# Mutations in an antibody Fv directed at DNA polymerase III

The target is DNA polymerase III from Pseudomonadota, possibly a single domain of it.

Target sequence: MSNFILYDYAALLSANPNKWWQDYIINSTNILFKFLYKENLISVFPFDENGNVIENFILNSCDVDSACIELFRKSVPNWRKAHDRGTPIEKITILEKGLAKIRTANSLK

Starting Fv, numbered sequentially along each chain: VH: EVQLVESGGGLVQPGGSLRLSCAASGFTFSKYEIHWVRQAPGKGLEWVGALTFVIGPIYNSNLKSRFTISRDTSKNTVYLQMNSLRAEDTAVYYCARGDLGRNKGTLDYWGQGTLVTVSS VL: DIQMTQSPSSLSASVGDRVTITCRASESISSRLSWYQQKPGKAPKLLIYNANTLQSGVPSRFSGSGSGTDFTLTISSLQPEDFATYYCKQRYRQPFTFGQGTKVEIK

Backbone model:
Amino acid sequence: MSNFILYDYAALLSANPNKWWQDYIINSTNILFKFLYKENLISVFPFDENGNVIENFILNSCDVDSACIELFRKSVPNWRKAHDRGTPIEKITILEKGLAKIRTANSLK
Amino acid sequence: EVQLVESGGGLVQPGGSLRLSCAASGFTFSKYEIHWVRQAPGKGLEWVGALTFVIGPIYNSNLKSRFTISRDTSKNTVYLQMNSLRAEDTAVYYCARGDLGRNKGTLDYWGQGTLVTVSS
Amino acid sequence: DIQMTQSPSSLSASVGDRVTITCRASESISSRLSWYQQKPGKAPKLLIYNANTLQSGVPSRFSGSGSGTDFTLTISSLQPEDFATYYCKQRYRQPFTFGQGTKVEIK
């Protein structure tokens, strides 16, 4: 099973130099990774001493549960799209429901 | 050198509340998780939840509505606040040190425990 | 939740015996399993993590094996101080869960 990059924090930040984009990526990355860590979906601790995701952090597929990979296929993009439509980024219901569906499907196997 | 000392256990009536403390020493507190695990008399072990110093608490979802894990920002102390206590919450409550990252959930050092008795 | 089932619930053995305790997970947990020893009136003590890695300071007579759903703790030559209850614990998915325990009695 080959390793691949699931999330490249620095690449996302560099995509747009605007302050609103920088603030958006920083805030959403912190929210996302706190969720991934609290749900035991990642096997690494990517936070600095202030609870922020370390700059230049890269999430590799070898450091995640298979449910994490599934979450990134639909639930993470849908969560970001909901924000584009006006939902506060702090509202992670899409992530929570998506994970619950994935875990239910996996437990039936 | 690594030490975890629980305190605050005792006798409490059903429906009551109690706050347990876990005092930690001998390690860098922010580089570990502190877990709570309980054991009813003559029974096995049940995971209650954990606190990662910088990102906050996680809970056993079967228990989380009545229990809150927090810390004192000025001390190396983690708290377990227990509300609406029931007879089935009678147990020895342990705090334990957990690894971050790859071994998350592995509990390498344990306190001696504090007994909580819920009885009318 | 992931259920952890230990076998046997209890056993009696003589000093020097080889003792084997098994733990079965209700779904695959990879190798994310640890073993703990608990003596009467004491806190649990970590013996083995990641299914087969011996914790520092634990005697080499303890060993662990398995992956996926089936795991084994082995004591190669039982000693009088090994009288205890042994628990497995999965760390694969929250809530983290323990087996019901195996009580080892020394004859």
């Amino acid at each position: 099973m080959s390793n691949f990059i699931l999330y490249d924090y620095a690449a996302l930040l560099s995509a747009n130099p605007n302050k609103w984009w920088q603030d958006y990526i920083i805030n959403s990355t912190n929210i996302l990774f706190k969720f991934l860590y609290k749900e035991n979906l990642i096997s690494v601790f990517p936070f600095d001493e202030n609870g922020n995701v370390i700059e230049n952090f890269i999430l590799n597929s070898c450091d995640v549960d298979s449910a994490c990979i599934e979450l990134f296929r639909k639930s993470v993009p849908n969560w970001r799209k909901a924000h584009d439509r006006g939902t506060p980024i702090e509202k992670i219901t899409i992530l929570e429901k998506g994970l619950a569906k994935i875990r239910t499907a996996n437990s039936l196997k | 050198e690594v030490q975890l000392v629980e305190s605050g256990g005792g006798l409490v009536q059903p429906g009551g509340s109690l706050r347990l403390s876990c005092a930690a020493s001998g390690f860098t507190f922010s580089k570990y998780e502190i877990h709570w695990v309980r054991q009813a008399p003559g029974k096995g072990l049940e995971w209650v939840g954990a606190l990662t110093f910088v990102i906050g608490p996680i809970y056993n979802s079967n228990l989380k509505s009545r229990f809150t894990i927090s810390r004192d920002t000025s001390k190396n102390t983690v708290y377990l606040q227990m509300n609406s206590l029931r007879a089935e919450d009678t147990a020895v409550y342990y705090c334990a040190r957990g690894d971050l990252g790859r071994n998350k959930g592995t509990l390498d050092y344990w306190g001696q425990g504090t007994l909580v008795t819920v009885s009318s | 939740d992931i259920q952890m089932t230990q076998s046997p619930s209890s056993l009696s053995a003589s000093v020097g015996d080889r003792v084997t305790i098994t733990c079965r997970a209700s779904e695959s947990i990879s190798s994310r399993l640890s073993w703990y020893q608990q003596k009467p009136g004491k806190a649990p003590k970590l013996l083995i993590y990641n299914a087969n890695t011996l914790q520092s300071g634990v005697p080499s007579r303890f060993s662990g094996s398995g992956s996926g759903t089936d795991f084994t703790l082995t004591i190669s030559s039982l000693q009088p101080e090994d009288f205890a209850t042994y628990y497995c614990k999965q760390r694969y998915r929250q809530p983290f869960t323990f087996g019901q325990g195996t009580k080892v009695e020394i004859k």

All structures and outcomes described here are computed, and none rests on a binding measurement.

## Heavy G101L and light R93V

Heavy G101L with light R93V is predicted to be neutral. Heavy Leu101 reaches target Phe45, Asp48 and Glu49, whereas glycine only grazes the surface, and light Val93 removes a positive charge near target Arg103. However, the Fv shifts and loses hydrogen bonds to target Tyr37 and Ser43, which may offset the gains. The starting design remains the parent sequence.

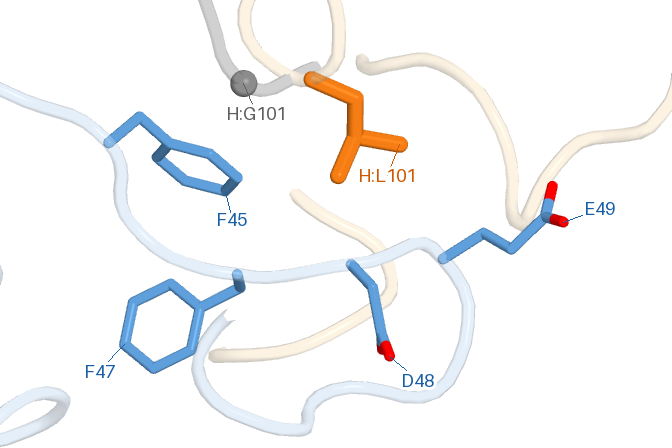
Heavy G101L near target Phe45, Asp48 and Glu49, with the old binder laid onto the new pose (old side chain gray, new orange, target blue). In every panel, a dashed line is a polar contact in that particular model; the text counts only contacts that most of the models share.

## Heavy V54T, G101E and R102Y

Together, heavy V54T, G101E and R102Y are computed to be strongly unfavorable. In the parent sequence, heavy Val54 rests against target Phe45, Glu49 and Gly51, and heavy Arg102 forms a salt bridge with target Asp63. The variant cannot be placed reliably, but its more negative loop plausibly suits this acidic surface poorly.

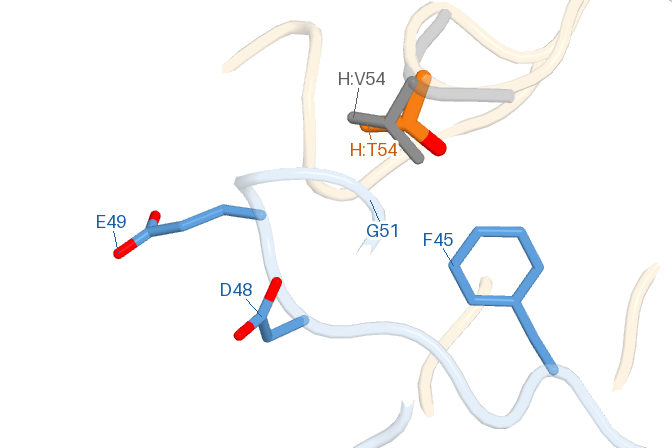
Heavy V54T beside target Phe45, Glu49 and Gly51.

## Heavy E33D and R102Y, light Y92S

The variant carrying heavy E33D, heavy R102Y and light Y92S is expected to be a much weaker binder. The original side chains make polar contacts with target Tyr37, Asp63 and Asp65, respectively. Without a dependable model of the new complex, it is unclear which change matters most.

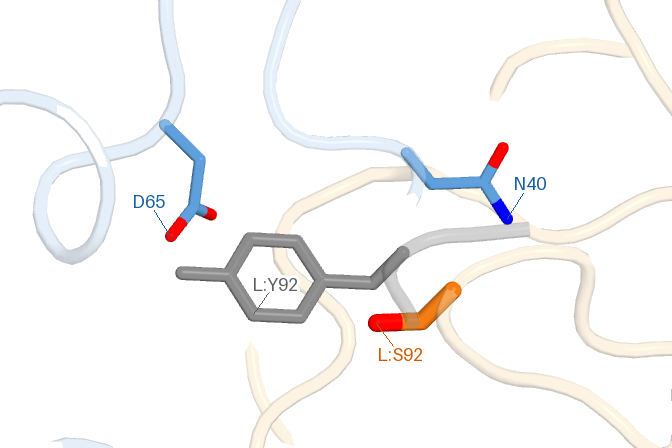
Light Y92S with target Asn40 and Asp65.

## Heavy T52R

Heavy T52R alone is predicted to be highly deleterious. The threonine lies against target Phe45, where a long, charged arginine may not fit, although the variant's position is too uncertain to confirm this.

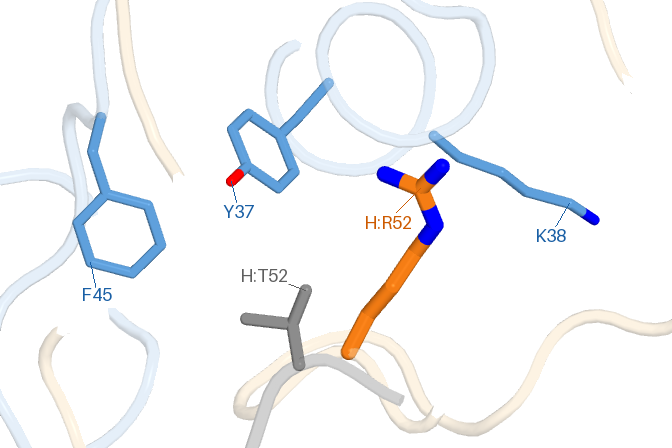
Heavy T52R near target Tyr37, Lys38 and Phe45.

## Heavy E33M and R102F

Pairing heavy E33M with R102F is computed to be unfavorable. These hydrophobic replacements cannot reproduce the glutamate's hydrogen bond to target Tyr37 or the arginine's salt bridge to target Asp63. That is a likely cost, though no trustworthy structure emerges.

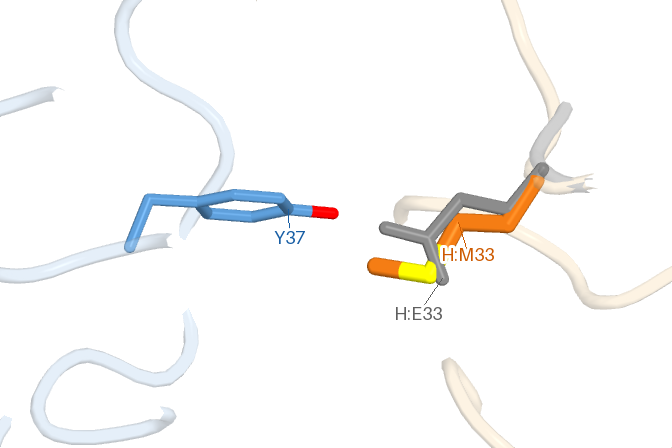
Heavy E33M beside target Tyr37, with the variant laid onto the earlier pose.

## Heavy L100Y

With heavy L100Y, the Fv is expected to be a weaker binder. Both side chains contact target Phe45, but heavy Thr52 now loses that ring, and light Tyr92 loses its hydrogen bond to target Asp65. Despite new contacts elsewhere, the bulkier residue seems to disturb the fit.

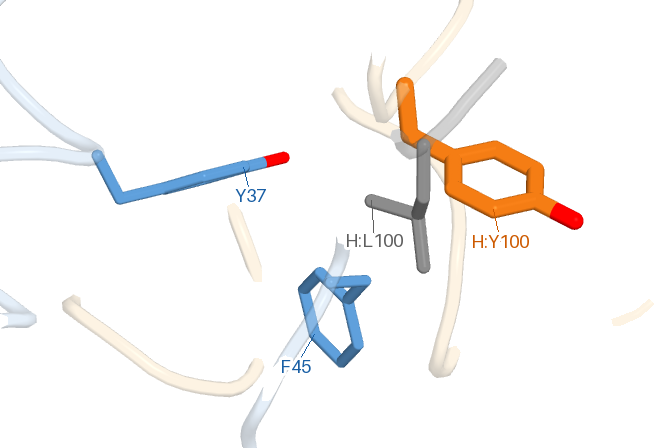
Heavy L100Y with target Tyr37 and Phe45.

## Heavy K104R

Heavy K104R is predicted to be beneficial. Like lysine, arginine lies against target Tyr37 and hydrogen-bonds to its backbone, but it also bonds to the tyrosine side chain, which heavy Glu33 releases. The broad guanidinium group probably engages this residue more fully than an amine can. This variant becomes the parent sequence.

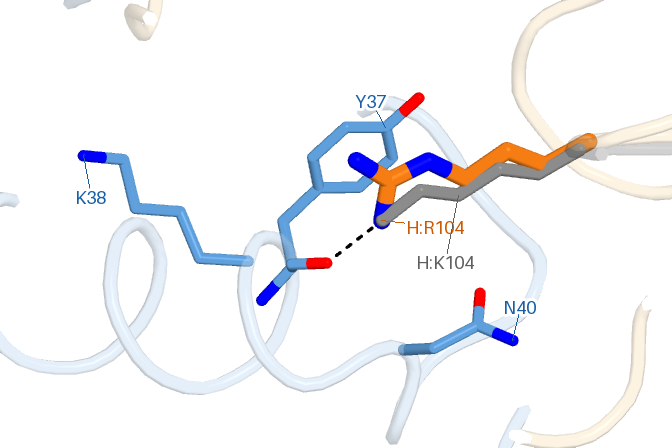
Heavy K104R near target Tyr37, Lys38 and Asn40.

## Heavy G101S and light R91E

Heavy G101S with light R91E is computed to be very unfavorable. Beforehand, heavy Gly101 only brushes target Ser43 and Phe45, while light Arg91 bonds to target Asn40 through its backbone. Charge reversal or reduced loop flexibility could be responsible, but no reliable complex is available to distinguish them.

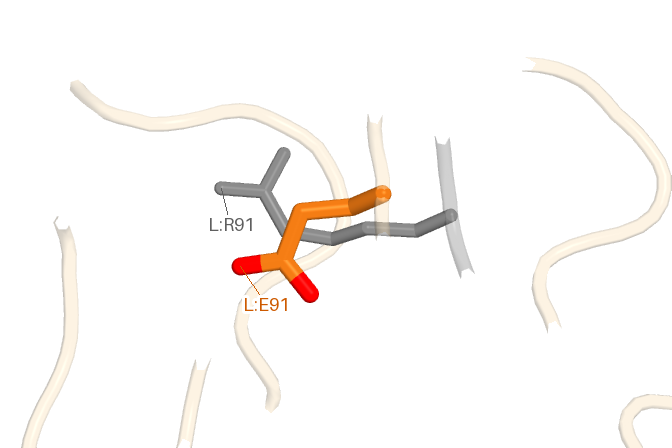
Light R91E, with no target residue close enough to be drawn.

## Heavy I55F

Heavy I55F is predicted to be strongly deleterious. Isoleucine fits among target Lys34, Lys38, Phe45 and Phe47, whereas phenylalanine meets only Lys34 and Tyr37. Neighboring heavy Thr52 and Val54 also lose contacts, suggesting that the rigid ring is too large for this site.

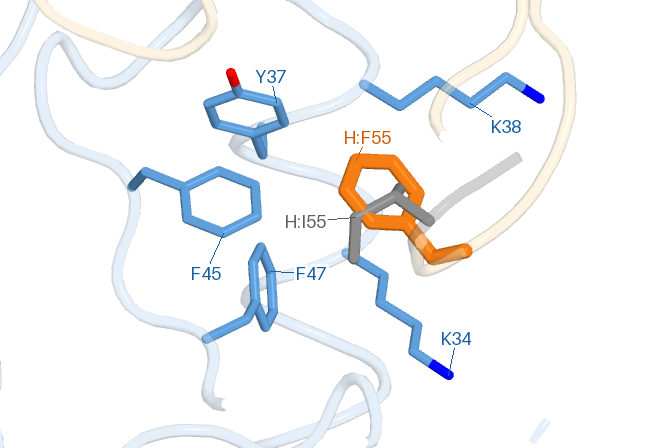
Heavy I55F among target Lys34, Tyr37, Lys38, Phe45 and Phe47.

## Light R93Y

The effect of light R93Y is predicted to be neutral. Tyrosine keeps the contact with target Arg103 without the like charge, and light Glu27 gains a contact with target Ser107. The repulsion apparently costs little, and the mutation is not retained.

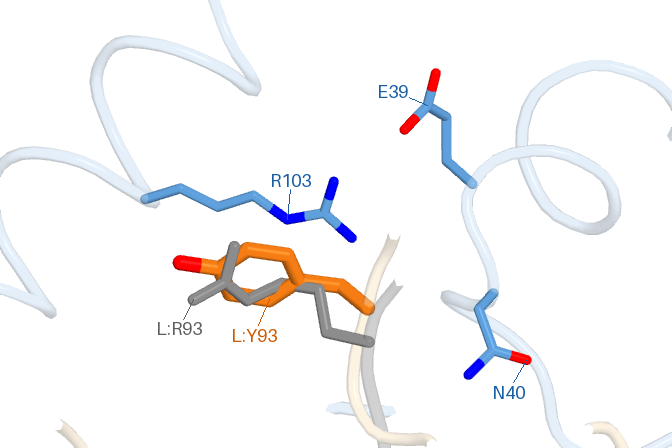
Light R93Y near target Glu39, Asn40 and Arg103.

## Heavy T52N and light Q94F

Combining heavy T52N and light Q94F is computed to be favorable. Light Gln94 hydrogen-bonds to the backbone of target Lys38, whereas phenylalanine lies across Lys38 and Asn40. Heavy Asn52 largely withdraws from target Phe45, and heavy Val54 gains target Phe47. The ring's packing may outweigh the lost bond, but neither mutation is tested alone. Both enter the parent sequence.

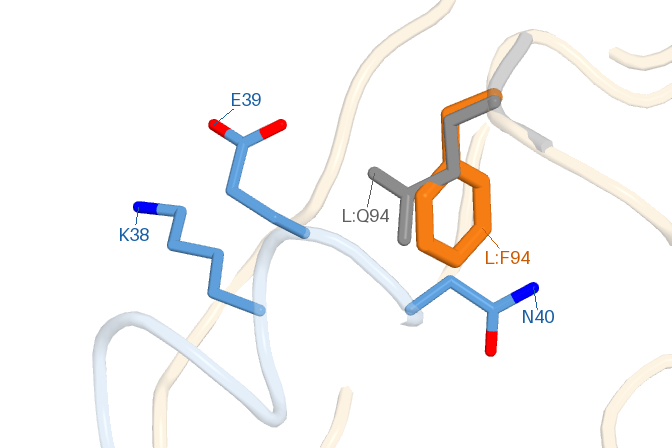
Light Q94F beside target Lys38, Glu39 and Asn40.

## Heavy R104E, light Y92F and F94H

A variant with heavy R104E, light Y92F and light F94H is expected to be a far weaker binder. In a shifted pose, heavy Glu104 bonds to the side chain of target Tyr37 rather than its backbone. Light Phe92 gives up hydrogen bonds to target Asn40 and Asp65, and light His94 moves from target Lys38 to Tyr37. Reversing the charge at heavy position 104 is a plausible but unisolated cause.

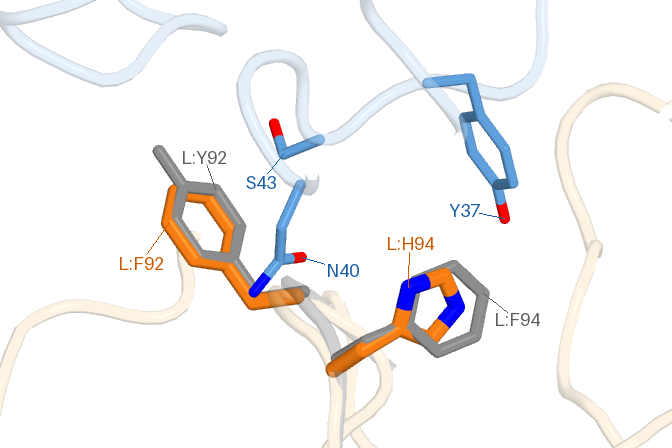
Light Y92F and F94H near target Tyr37, Asn40 and Ser43, with the old binder laid onto the new pose.

## Heavy I55V, light R91N and Y92F

Heavy I55V, light R91N and light Y92F are jointly predicted to be beneficial. Heavy Val55 keeps target Tyr37 and Lys38 but leaves Lys34 and Phe47. Both light residues release target Asn40, and light Phe92 trades target Asp65 for Ser43, Asp63 and Val64.

As the Fv repositions, heavy Gly101 gains a backbone hydrogen bond with target Phe45, and heavy Arg102 a salt bridge with target Asp63, while other backbone bonds from that loop disappear. Since light Y92F also occurs in the preceding variant, the benefit probably depends on the accompanying residues. All three mutations are carried forward.

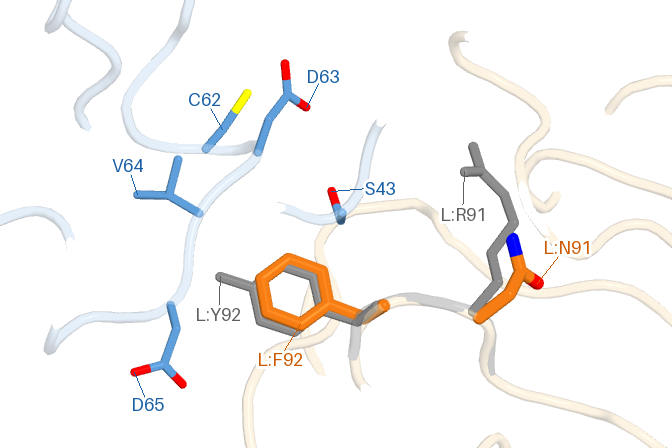
Light Y92F and R91N near target Ser43, Asp63, Val64 and Asp65, with the old binder laid onto the new pose.

## Heavy V55L and L100Y

Heavy V55L with L100Y is computed to be highly unfavorable. Heavy Leu55 adds target Lys34, but heavy Tyr100 scarcely reaches target Phe45, and the Fv moves, breaking the backbone bond from heavy Gly101. The earlier L100Y result suggests that tyrosine accounts for part of the loss.

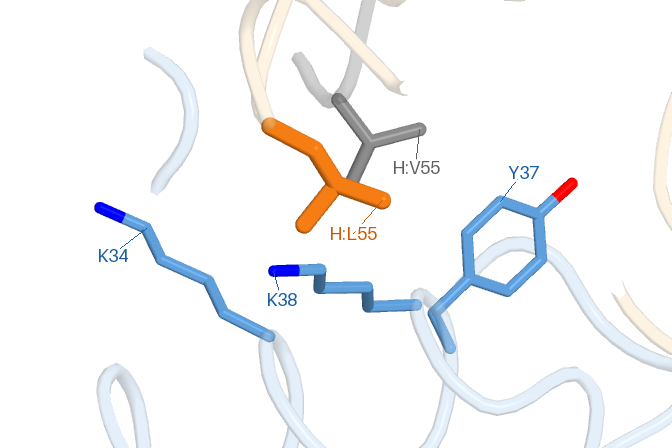
Heavy V55L with target Lys34, Tyr37 and Lys38.

## Heavy V54W and light F94L

Introducing heavy V54W and light F94L is predicted to be strongly deleterious. Tryptophan exchanges target Phe47 for Glu49 and Asn50, while leucine loses target Tyr37 and the backbone bond to Asn40. The pose changes, and heavy Gly101 and Arg104 lose hydrogen bonds, perhaps because the large indole displaces the Fv.

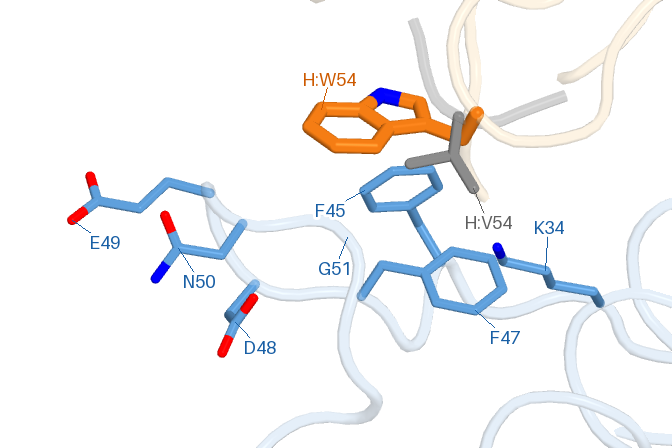
Heavy V54W among target Phe45, Phe47, Glu49, Asn50 and Gly51.

## Heavy F53Y, V54F and R102E

The heavy F53Y, V54F and R102E variant is expected to be a weaker binder. Heavy Tyr53 lets go of target Glu49, and heavy Phe54, like tryptophan, leaves target Phe47 for Glu49 and Asn50. In the altered pose, heavy Glu102 makes a backbone bond with target Ser43 but cannot pair with Asp63. Bulk and charge may both contribute.

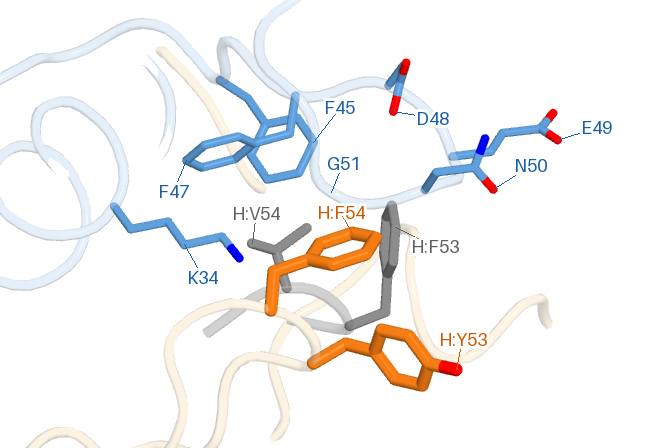
Heavy V54F and F53Y near target Phe45, Phe47, Glu49 and Asn50.

## Heavy F53L and light F92H

Heavy F53L with light F92H is computed to make little difference. Leucine loses target Glu49, and histidine exchanges packing against target Ser43, Asp63 and Val64 for a backbone bond to Asn40. A shift brings heavy Val54 and Val55 against target Lys34, possibly compensating. The parent sequence is unchanged.

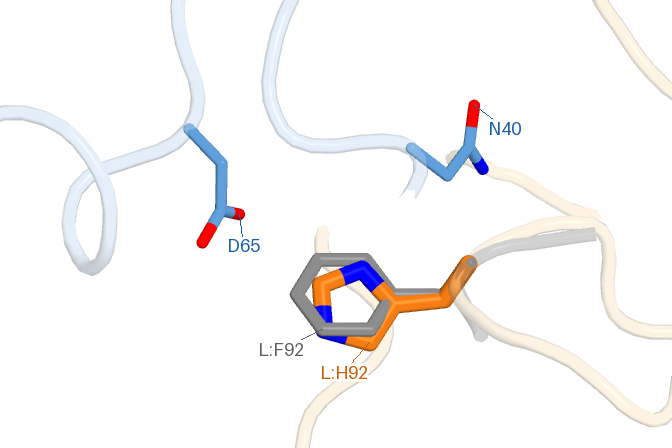
Light F92H near target Asn40 and Asp65, with the old binder laid onto the new pose.

## Light S30L

Light S30L is predicted to be highly deleterious. Both serine and leucine make only marginal contact with target Cys62, so the local contacts do not explain the result. Farther away, light Arg32 and heavy Arg104 lose packing against target Ser43 and Phe45, respectively, which may indicate an indirect effect.

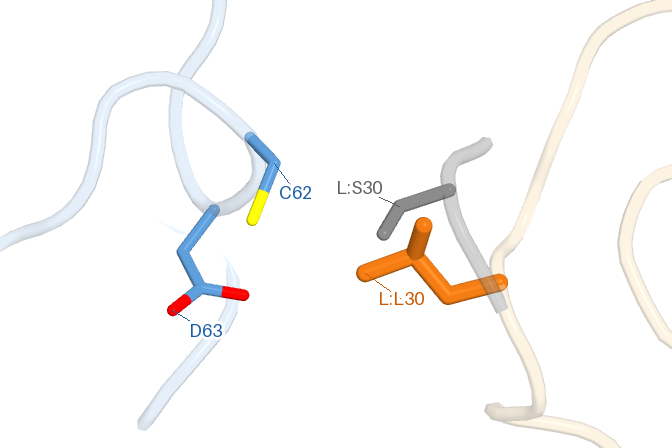
Light S30L beside target Cys62 and Asp63.

## Heavy T52N, I55V and K104R with light R91N, Y92F and Q94F

The best design carries these six mutations and is expected to be a much stronger binder than the starting Fv, with a confidently modelled interface.

Final sequence: VH: EVQLVESGGGLVQPGGSLRLSCAASGFTFSKYEIHWVRQAPGKGLEWVGALNFVVGPIYNSNLKSRFTISRDTSKNTVYLQMNSLRAEDTAVYYCARGDLGRNRGTLDYWGQGTLVTVSS VL: DIQMTQSPSSLSASVGDRVTITCRASESISSRLSWYQQKPGKAPKLLIYNANTLQSGVPSRFSGSGSGTDFTLTISSLQPEDFATYYCKQNFRFPFTFGQGTKVEIK

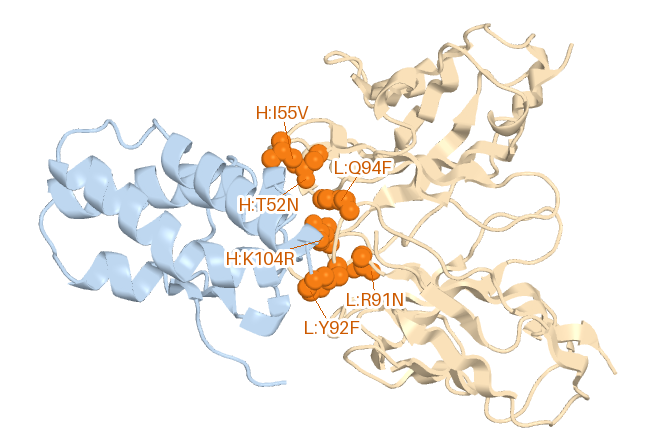
The whole final complex, with the target pale blue, the binder pale orange and side chains that differ from the start as orange spheres.

The predictions favor compact aliphatic side chains at heavy positions 54, 55 and 100, around target Tyr37, Phe45 and Phe47. Arginine at heavy position 104, the only improvement isolated by a single mutation, combines packing with hydrogen bonds to target Tyr37 and Ser43, while heavy Gly101 pairs with the backbone of target Phe45. Phenylalanines at light positions 92 and 94 cover the target around Val64 and Asn40, although their support, like that for heavy Asn52 and light Asn91, comes from combined mutations.

Basic residues meet the target's acidic ones: heavy Lys31 pairs with Glu49, heavy Arg102 and light Arg32 with Asp63, and light Arg93 with Asp65. Light position 93 nevertheless tolerates replacement in earlier parent sequences.

The predictions most directly disfavor the larger side chains introduced by heavy T52R, I55F and L100Y and by light S30L. Less directly, they argue against aromatic residues at heavy position 54, replacing heavy Arg102, and adding acidic residues to the third hypervariable loop of either chain.